# Binder edits against a bacterial pleckstrin homology domain protein

The target is a bacterial pleckstrin homology domain-containing protein from Actinomycetota.

Target sequence: MFADVVITETLVTIRFSRYDKFLNASKRDISFRRDQLISLDLGPELVRECRGMRAPGTYGFGVIAGTYRQRHGVKHFWNVRKKLADYTIRFNLLGNEFDSIVVQVGDPKAISESLGRHSVSQ

Starting binder: QIKKEDILLKILFQVPQVDENGKEVDIKLVMTFYRDKNGKIRVHYEILNAKSISEKAKKEIEKFTDLRLELFRDYMAEQ

This is the structural model for those sequences.
Amino acid sequence: MFADVVITETLVTIRFSRYDKFLNASKRDISFRRDQLISLDLGPELVRECRGMRAPGTYGFGVIAGTYRQRHGVKHFWNVRKKLADYTIRFNLLGNEFDSIVVQVGDPKAISESLGRHSVSQ
Amino acid sequence: QIKKEDILLKILFQVPQVDENGKEVDIKLVMTFYRDKNGKIRVHYEILNAKSISEKAKKEIEKFTDLRLELFRDYMAEQ
Repeated sequence: MFADVVITETLVTIRFSRYDKFLNASKRDISFRRDQLISLDLGPELVRECRGMRAPGTYGFGVIAGTYRQRHGVKHFWNVRKKLADYTIRFNLLGNEFDSIVVQVGDPKAISESLGRHSVSQ
Repeated sequence: QIKKEDILLKILFQVPQVDENGKEVDIKLVMTFYRDKNGKIRVHYEILNAKSISEKAKKEIEKFTDLRLELFRDYMAEQ
């Protein structure tokens, strides 16, 4: 239902339940490096912003789960339920397989604050 | 046939395809996940809004169905 977001110094991993993997038609979790993150968006309006040509996945019954493709190799990953719109977060990325990842987490603000306070010192 | 008591999940999926005119069309696919007489989890699918589909679309749907069956079995094994 909610994805788990694991944040380390260099990496962000989004872990999905087995049921959500079934809905996504995908065996894997998704990772990106912290230096690939351009920006974050939060809020319920995100669930209406899905664009592009759909790959096979689950669409309907208030579920958007799967990969969306646009021109020039642009890809977006979605795993959201419209009933959970308030918990929606979008990661905007550069240099990753996905140009954005849209998921739902238990506390989007906490995730945003954690990544917004990223330390660049070693 | 599949008995009601053997059904584990019945769910509608939409599979986007491109028609002969280049327009995106959603194929409505009902998947029924059930246990056979030996207790093995299987899937049956039925297309609701088309009597025929292209061989490309058929191959895509079958590949997608096989993957979902594998993922459903993984989910059920966790329960």

All structures and binding outcomes here are computational predictions, and none has been measured.

## 1. R68L

What does R68L do to the starting binder?

It is predicted to weaken binding greatly. Arg68, on the binder's helix, lies against target Phe22 and Ala25 and hydrogen-bonds to Thr58 and the Phe22 backbone. A leucine side chain cannot form those bonds, a plausible cause, though this candidate cannot be placed reliably on the target. The starting binder remains the current lead.

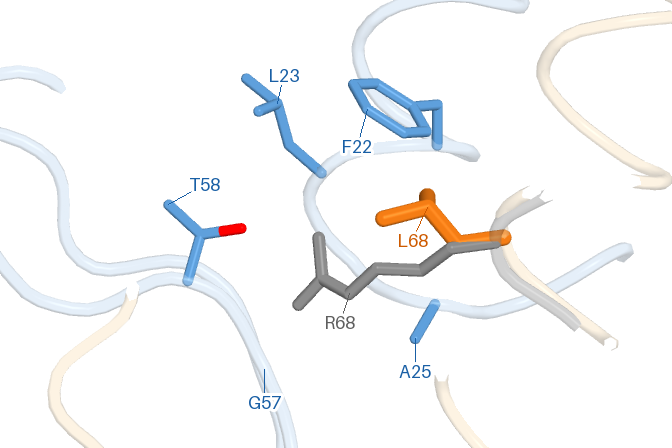
R68L is overlaid on the earlier pose near target Phe22, Ala25 and Thr58, with the old side chain gray, the new one orange and target residues blue. Each close-up shows one of several predicted models, with close polar atoms joined by dashes; the description keeps to bonds found in a majority of the models.

## 2. L71Y + E78H

How do L71Y + E78H fare together?

The pair scores far below the current lead and is dropped. Binder Leu71 nestles among target Lys21, Phe22, Ala25, Ser26 and Lys27, while binder Glu78 meets target Arg18. Tyrosine may be too bulky for the leucine's niche, but the new arrangement is uncertain and this candidate cannot separate the edits.

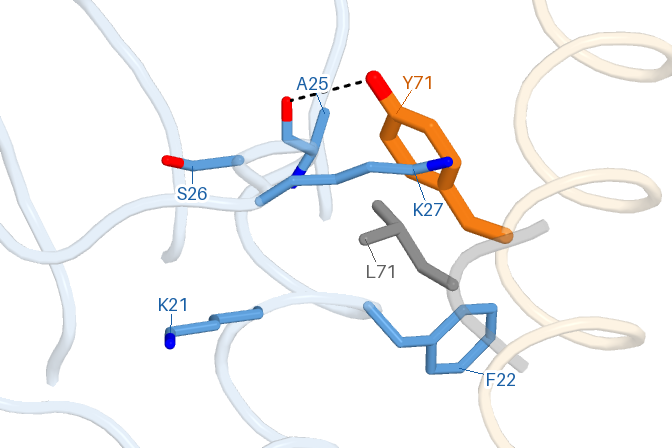
L71Y is shown with target Lys21, Phe22, Ala25, Ser26 and Lys27.

## 3. E78H

What happens with E78H alone?

Predicted binding is essentially unchanged, and the edit is not kept. Histidine preserves the contact with target Arg18 and adds a hydrogen bond, while binder Phe64 loses touch with target Ala25. This points to L71Y as the main liability in the previous pair.

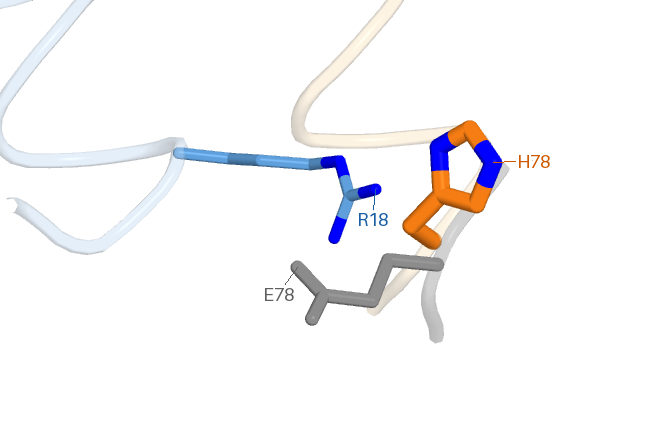
E78H is shown beside target Arg18.

## 4. F64R + F72L

Where does F64R + F72L leave the design?

It is predicted to bind worse, so the current lead stands. On the binder's helix, Phe64 touches target Ala25 and Gly57, and Phe72 meets target Phe22. Losing aromatic packing or adding positive charge to a site rich in arginine and lysine could hurt, but no dependable bound structure settles this.

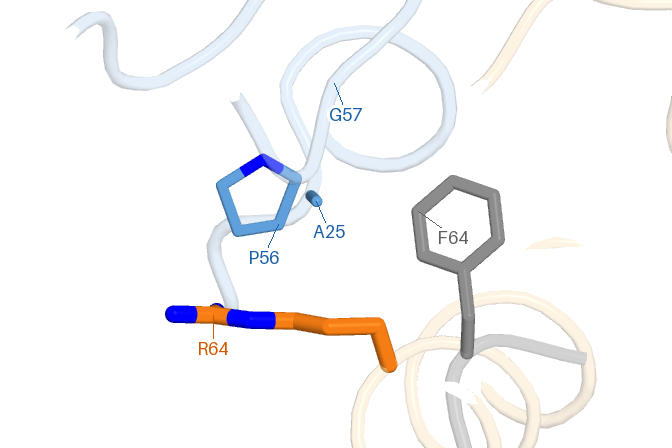
F64R is shown with target Ala25, Pro56 and Gly57.

## 5. L9V

What follows from L9V, on the binder's first strand?

The modelled interface improves greatly, and this candidate becomes the current lead. Valine keeps leucine's contact with target Phe22. Binder Leu12 gains a backbone hydrogen bond with target Tyr59 and packing against Gly60, while binder Phe13 trades target Phe22 for Pro56. The shorter, strand-favoring side chain may let the binder and target strands align better.

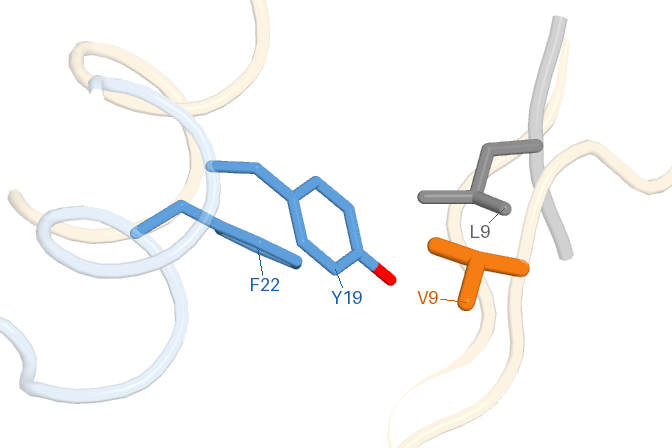
L9V is shown with target Tyr19 and Phe22.

## 6. V30L

How does V30L, on the binder's second strand, compare?

It is computed to be strongly unfavorable and is set aside. Neither side chain touches the target consistently, yet binder Leu12, Phe64 and Leu71 lose contact with target Gly60, Ala25 and Ser26, respectively. The extra bulk may shift the fit indirectly in this design.

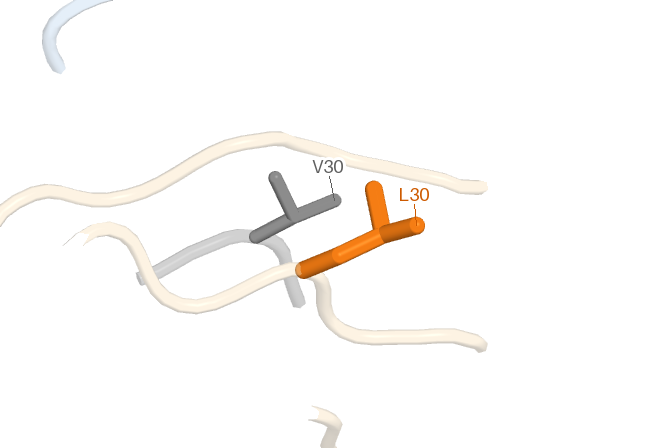
V30L is shown with no target residue near enough to draw.

## 7. L12V + Q14S

What is the effect of L12V + Q14S?

This candidate is predicted to bind far worse and is not kept. Binder Val12 retains the backbone bond to target Tyr59 but lacks leucine's packing against Gly60 and Phe61. Binder Ser14 only grazes the target, losing glutamine's backbone bond to target Gly57. Either shortening could loosen the strand pairing.

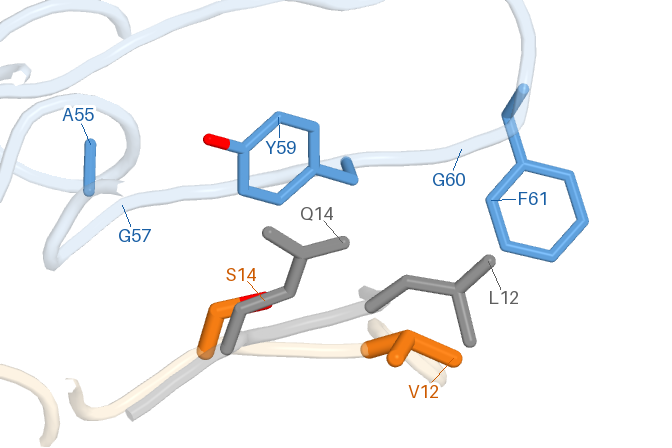
L12V + Q14S is shown with target Gly57, Tyr59, Gly60 and Phe61.

## 8. Q14L + E60Y

How does the binder respond to Q14L + E60Y?

The modelled interface deteriorates, leaving the current lead in place. Leu14 rests on target Tyr59, and Tyr60 on the binder's helix reaches target Pro56. However, the backbone bonds to target Gly57 and Tyr59 disappear, and binder Val9 and Leu12 lose target Phe22 and Gly60, respectively. The added packing apparently cannot make up for these losses.

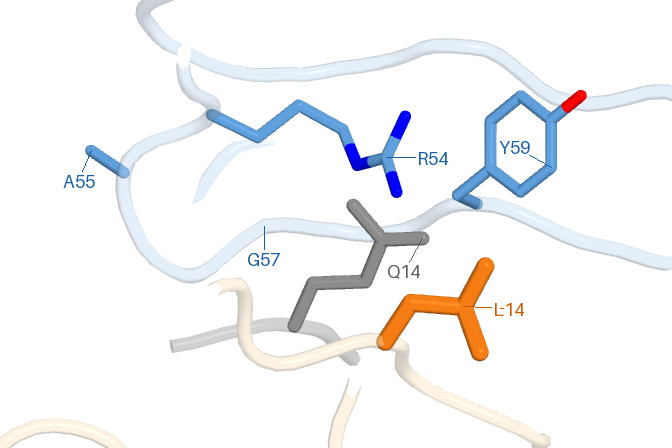
Q14L is shown with target Arg54, Ala55, Gly57 and Tyr59.

## 9. F13V + F64E

What comes of F13V + F64E?

The pair is predicted to strengthen binding and joins the current lead. Previously, binder Phe13 lay against target Pro56 and Gly57, and binder Phe64 against target Ala25 and Pro56. Their replacements hardly reach the target, and binder Glu78 loses a salt bridge to target Arg18. These contacts do not explain the gain, and neither edit can be credited alone.

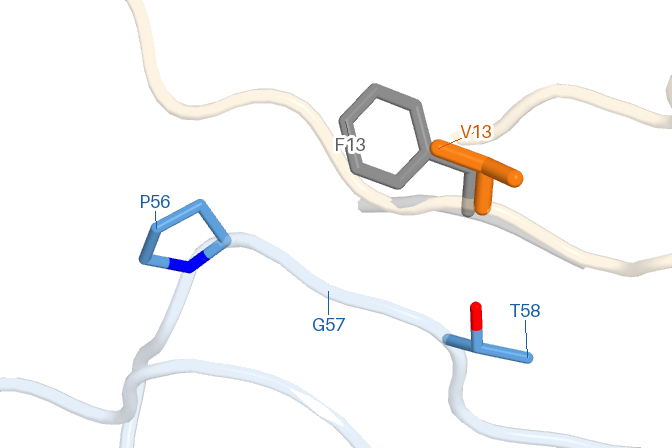
F13V is shown with target Pro56, Gly57 and Thr58.

## 10. Y75E

What does Y75E do on the binder's helix?

It scores far below the current lead, so Tyr75 stays. Glutamate still contacts target Arg18 and Tyr19, and even adds a hydrogen bond to the Tyr19 backbone. Tyrosine's broad ring probably covers these residues better than a small, charged side chain can.

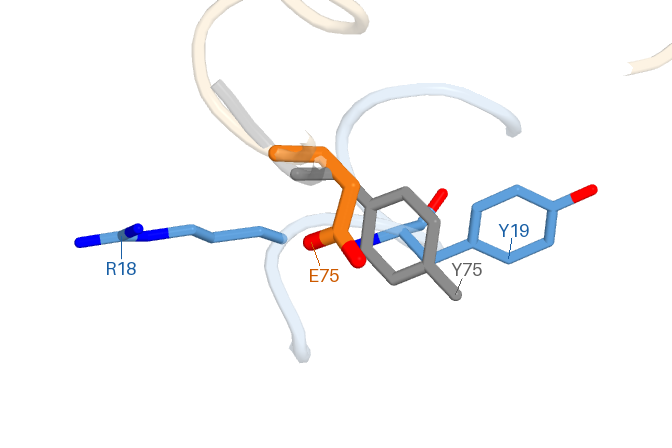
Y75E is shown with target Arg18 and Tyr19.

## 11. R68G + E70S

How does R68G + E70S turn out?

It is predicted to weaken binding sharply and is discarded. The edits remove the binder's Arg68 side chain, which bonds to target Thr58 and the Phe22 and Leu23 backbones, and its Glu70 salt bridge to target Lys27. Glycine may also destabilize the helix, though no trustworthy placement emerges to show what changes.

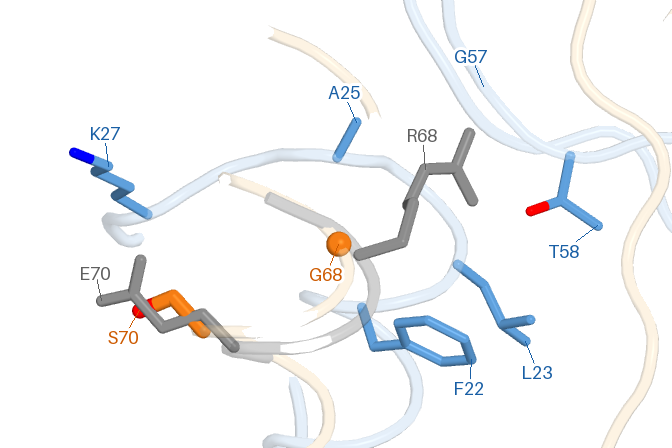
R68G + E70S is shown with target Phe22, Leu23, Lys27 and Thr58.

## 12. Y75W

Where does Y75W rank?

It is computed to be unfavorable and is not adopted. Tryptophan keeps contact with target Arg18 and Tyr19, and binder Asp26 gains contact with target Arg54. The contacts give no clear cause, although the larger ring may fit less neatly.

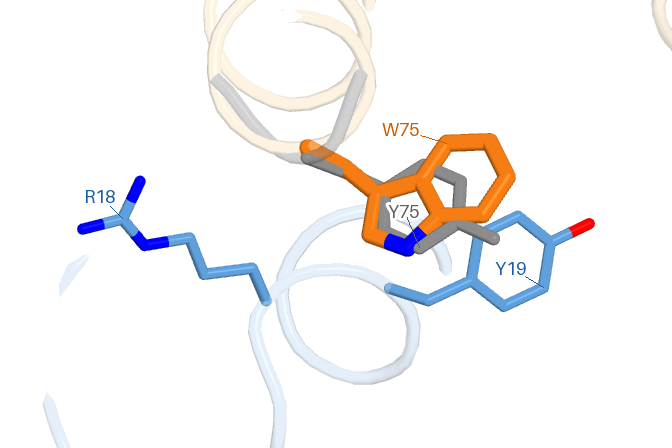
Y75W is shown with target Arg18 and Tyr19.

## 13. V30L + D66E

What does V30L + D66E do to the current lead?

This candidate is predicted to bind better, and both edits carry forward. Binder Leu30 now reaches target Phe61, a nonpolar contact that valine lacked, while helix position 66 makes no consistent target contact before or after. Since V30L alone was strongly unfavorable earlier, the difference may come from D66E, the intervening F13V + F64E, or both.

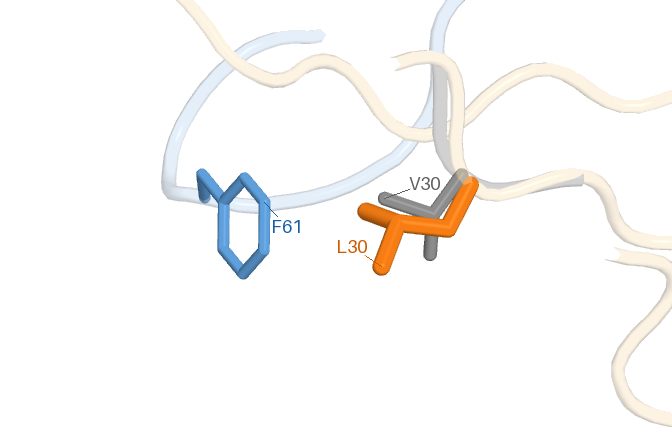
V30L is shown beside target Phe61.

## 14. Y75Q

How does Y75Q fare?

The modelled interface deteriorates markedly, and the current lead is unchanged. Glutamine touches target Arg18 and Tyr19, as tyrosine does. Because this neutral replacement suffers like glutamate, the missing ring is a likelier explanation than charge alone.

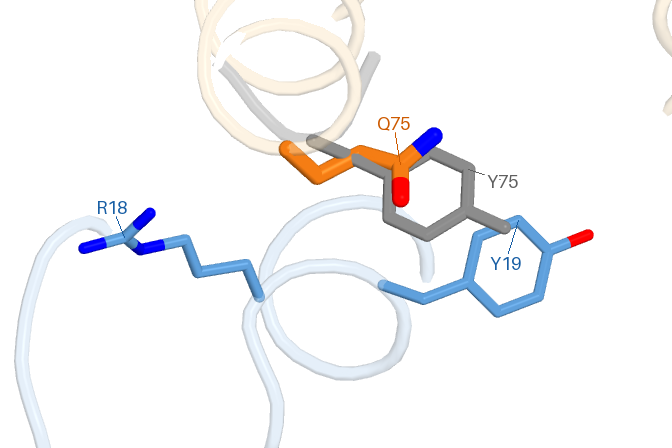
Y75Q is shown with target Arg18 and Tyr19.

## 15. L12A + L71V

What results from L12A + L71V?

The pair is predicted to bind far worse and is dropped. Binder Leu12 covers target Gly60 and Phe61, while binder Leu71 sits against target Phe22 and the loop from Ala25 to Lys27. Smaller side chains may leave gaps at both patches, but how this candidate sits is unresolved.

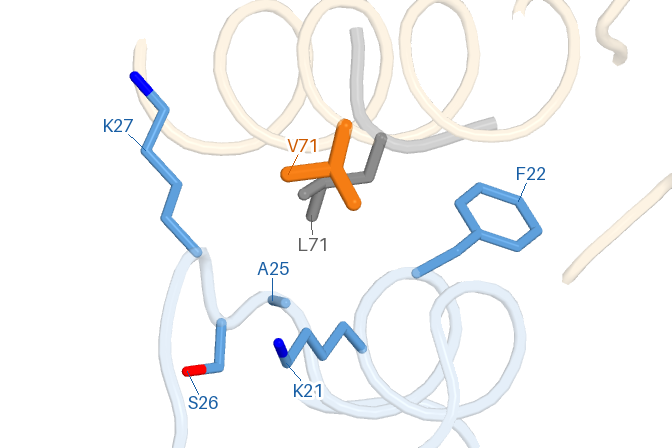
L71V is shown with target Lys21, Phe22, Ala25, Ser26 and Lys27.

## 16. E24W + R68I

How does E24W + R68I compare?

It scores far below the current lead and is not kept. Binder position 24, on the second strand, only brushes the target either way. Ile68 keeps contact with target Phe22 and Ala25 but forfeits arginine's hydrogen bonds. Some packing appears elsewhere, while binder Leu12, Pro16 and Leu30 lose target Gly60, Pro56 and Phe61, respectively. The missing bonds are a plausible cause, consistent with R68L, though the edits are not separated.

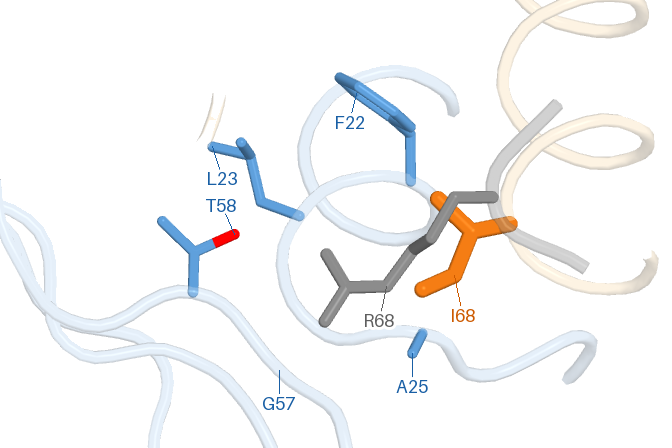
R68I is shown with target Phe22, Leu23, Ala25 and Thr58.

## What the predictions favor

The best design carries L9V + F13V + V30L + F64E + D66E and is predicted to bind far better than the start.

Final binder: QIKKEDILVKILVQVPQVDENGKEVDIKLLMTFYRDKNGKIRVHYEILNAKSISEKAKKEIEKETELRLELFRDYMAEQ

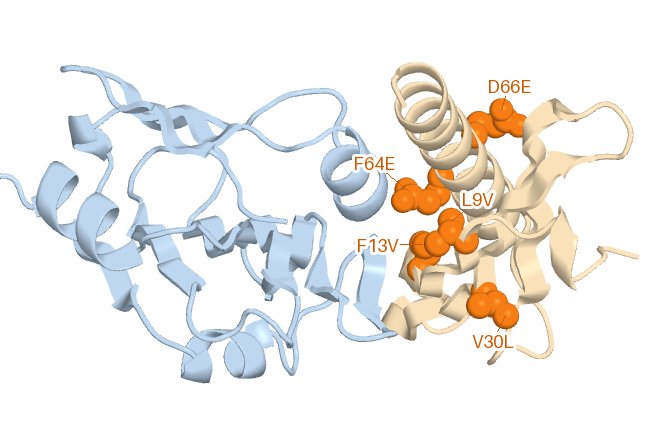
The final complex has the target in pale blue, the binder in pale orange and side chains that differ from the start as orange spheres.

On the binder's helix, the predictions favor Arg68 for hydrogen bonds to target Thr58 and the Phe22 and Leu23 backbones. They also favor a medium-sized nonpolar Leu71 against target Phe22 and the adjoining loop, and an aromatic Tyr75 over target Arg18 and Tyr19. Binder Glu70 and Glu78 form salt bridges with target Lys27 and Arg18, although histidine is tolerated at 78 in the starting design.

On the binder's strands, they favor compact Val9, which surrounds target Phe22 together with binder Ile11, Phe33 and the helical Phe72. Binder Leu12 and Gln14 pair through their backbones with target Tyr59 and Gly57. Leu12 also covers target Phe61, joined by binder Leu30, whose value appears to depend on the surrounding sequence.

The predictions argue against replacing binder Arg68 or Tyr75 and, on the evidence of paired edits, against resizing Leu71, shortening Leu12 or trading strand pairing for extra side-chain contacts.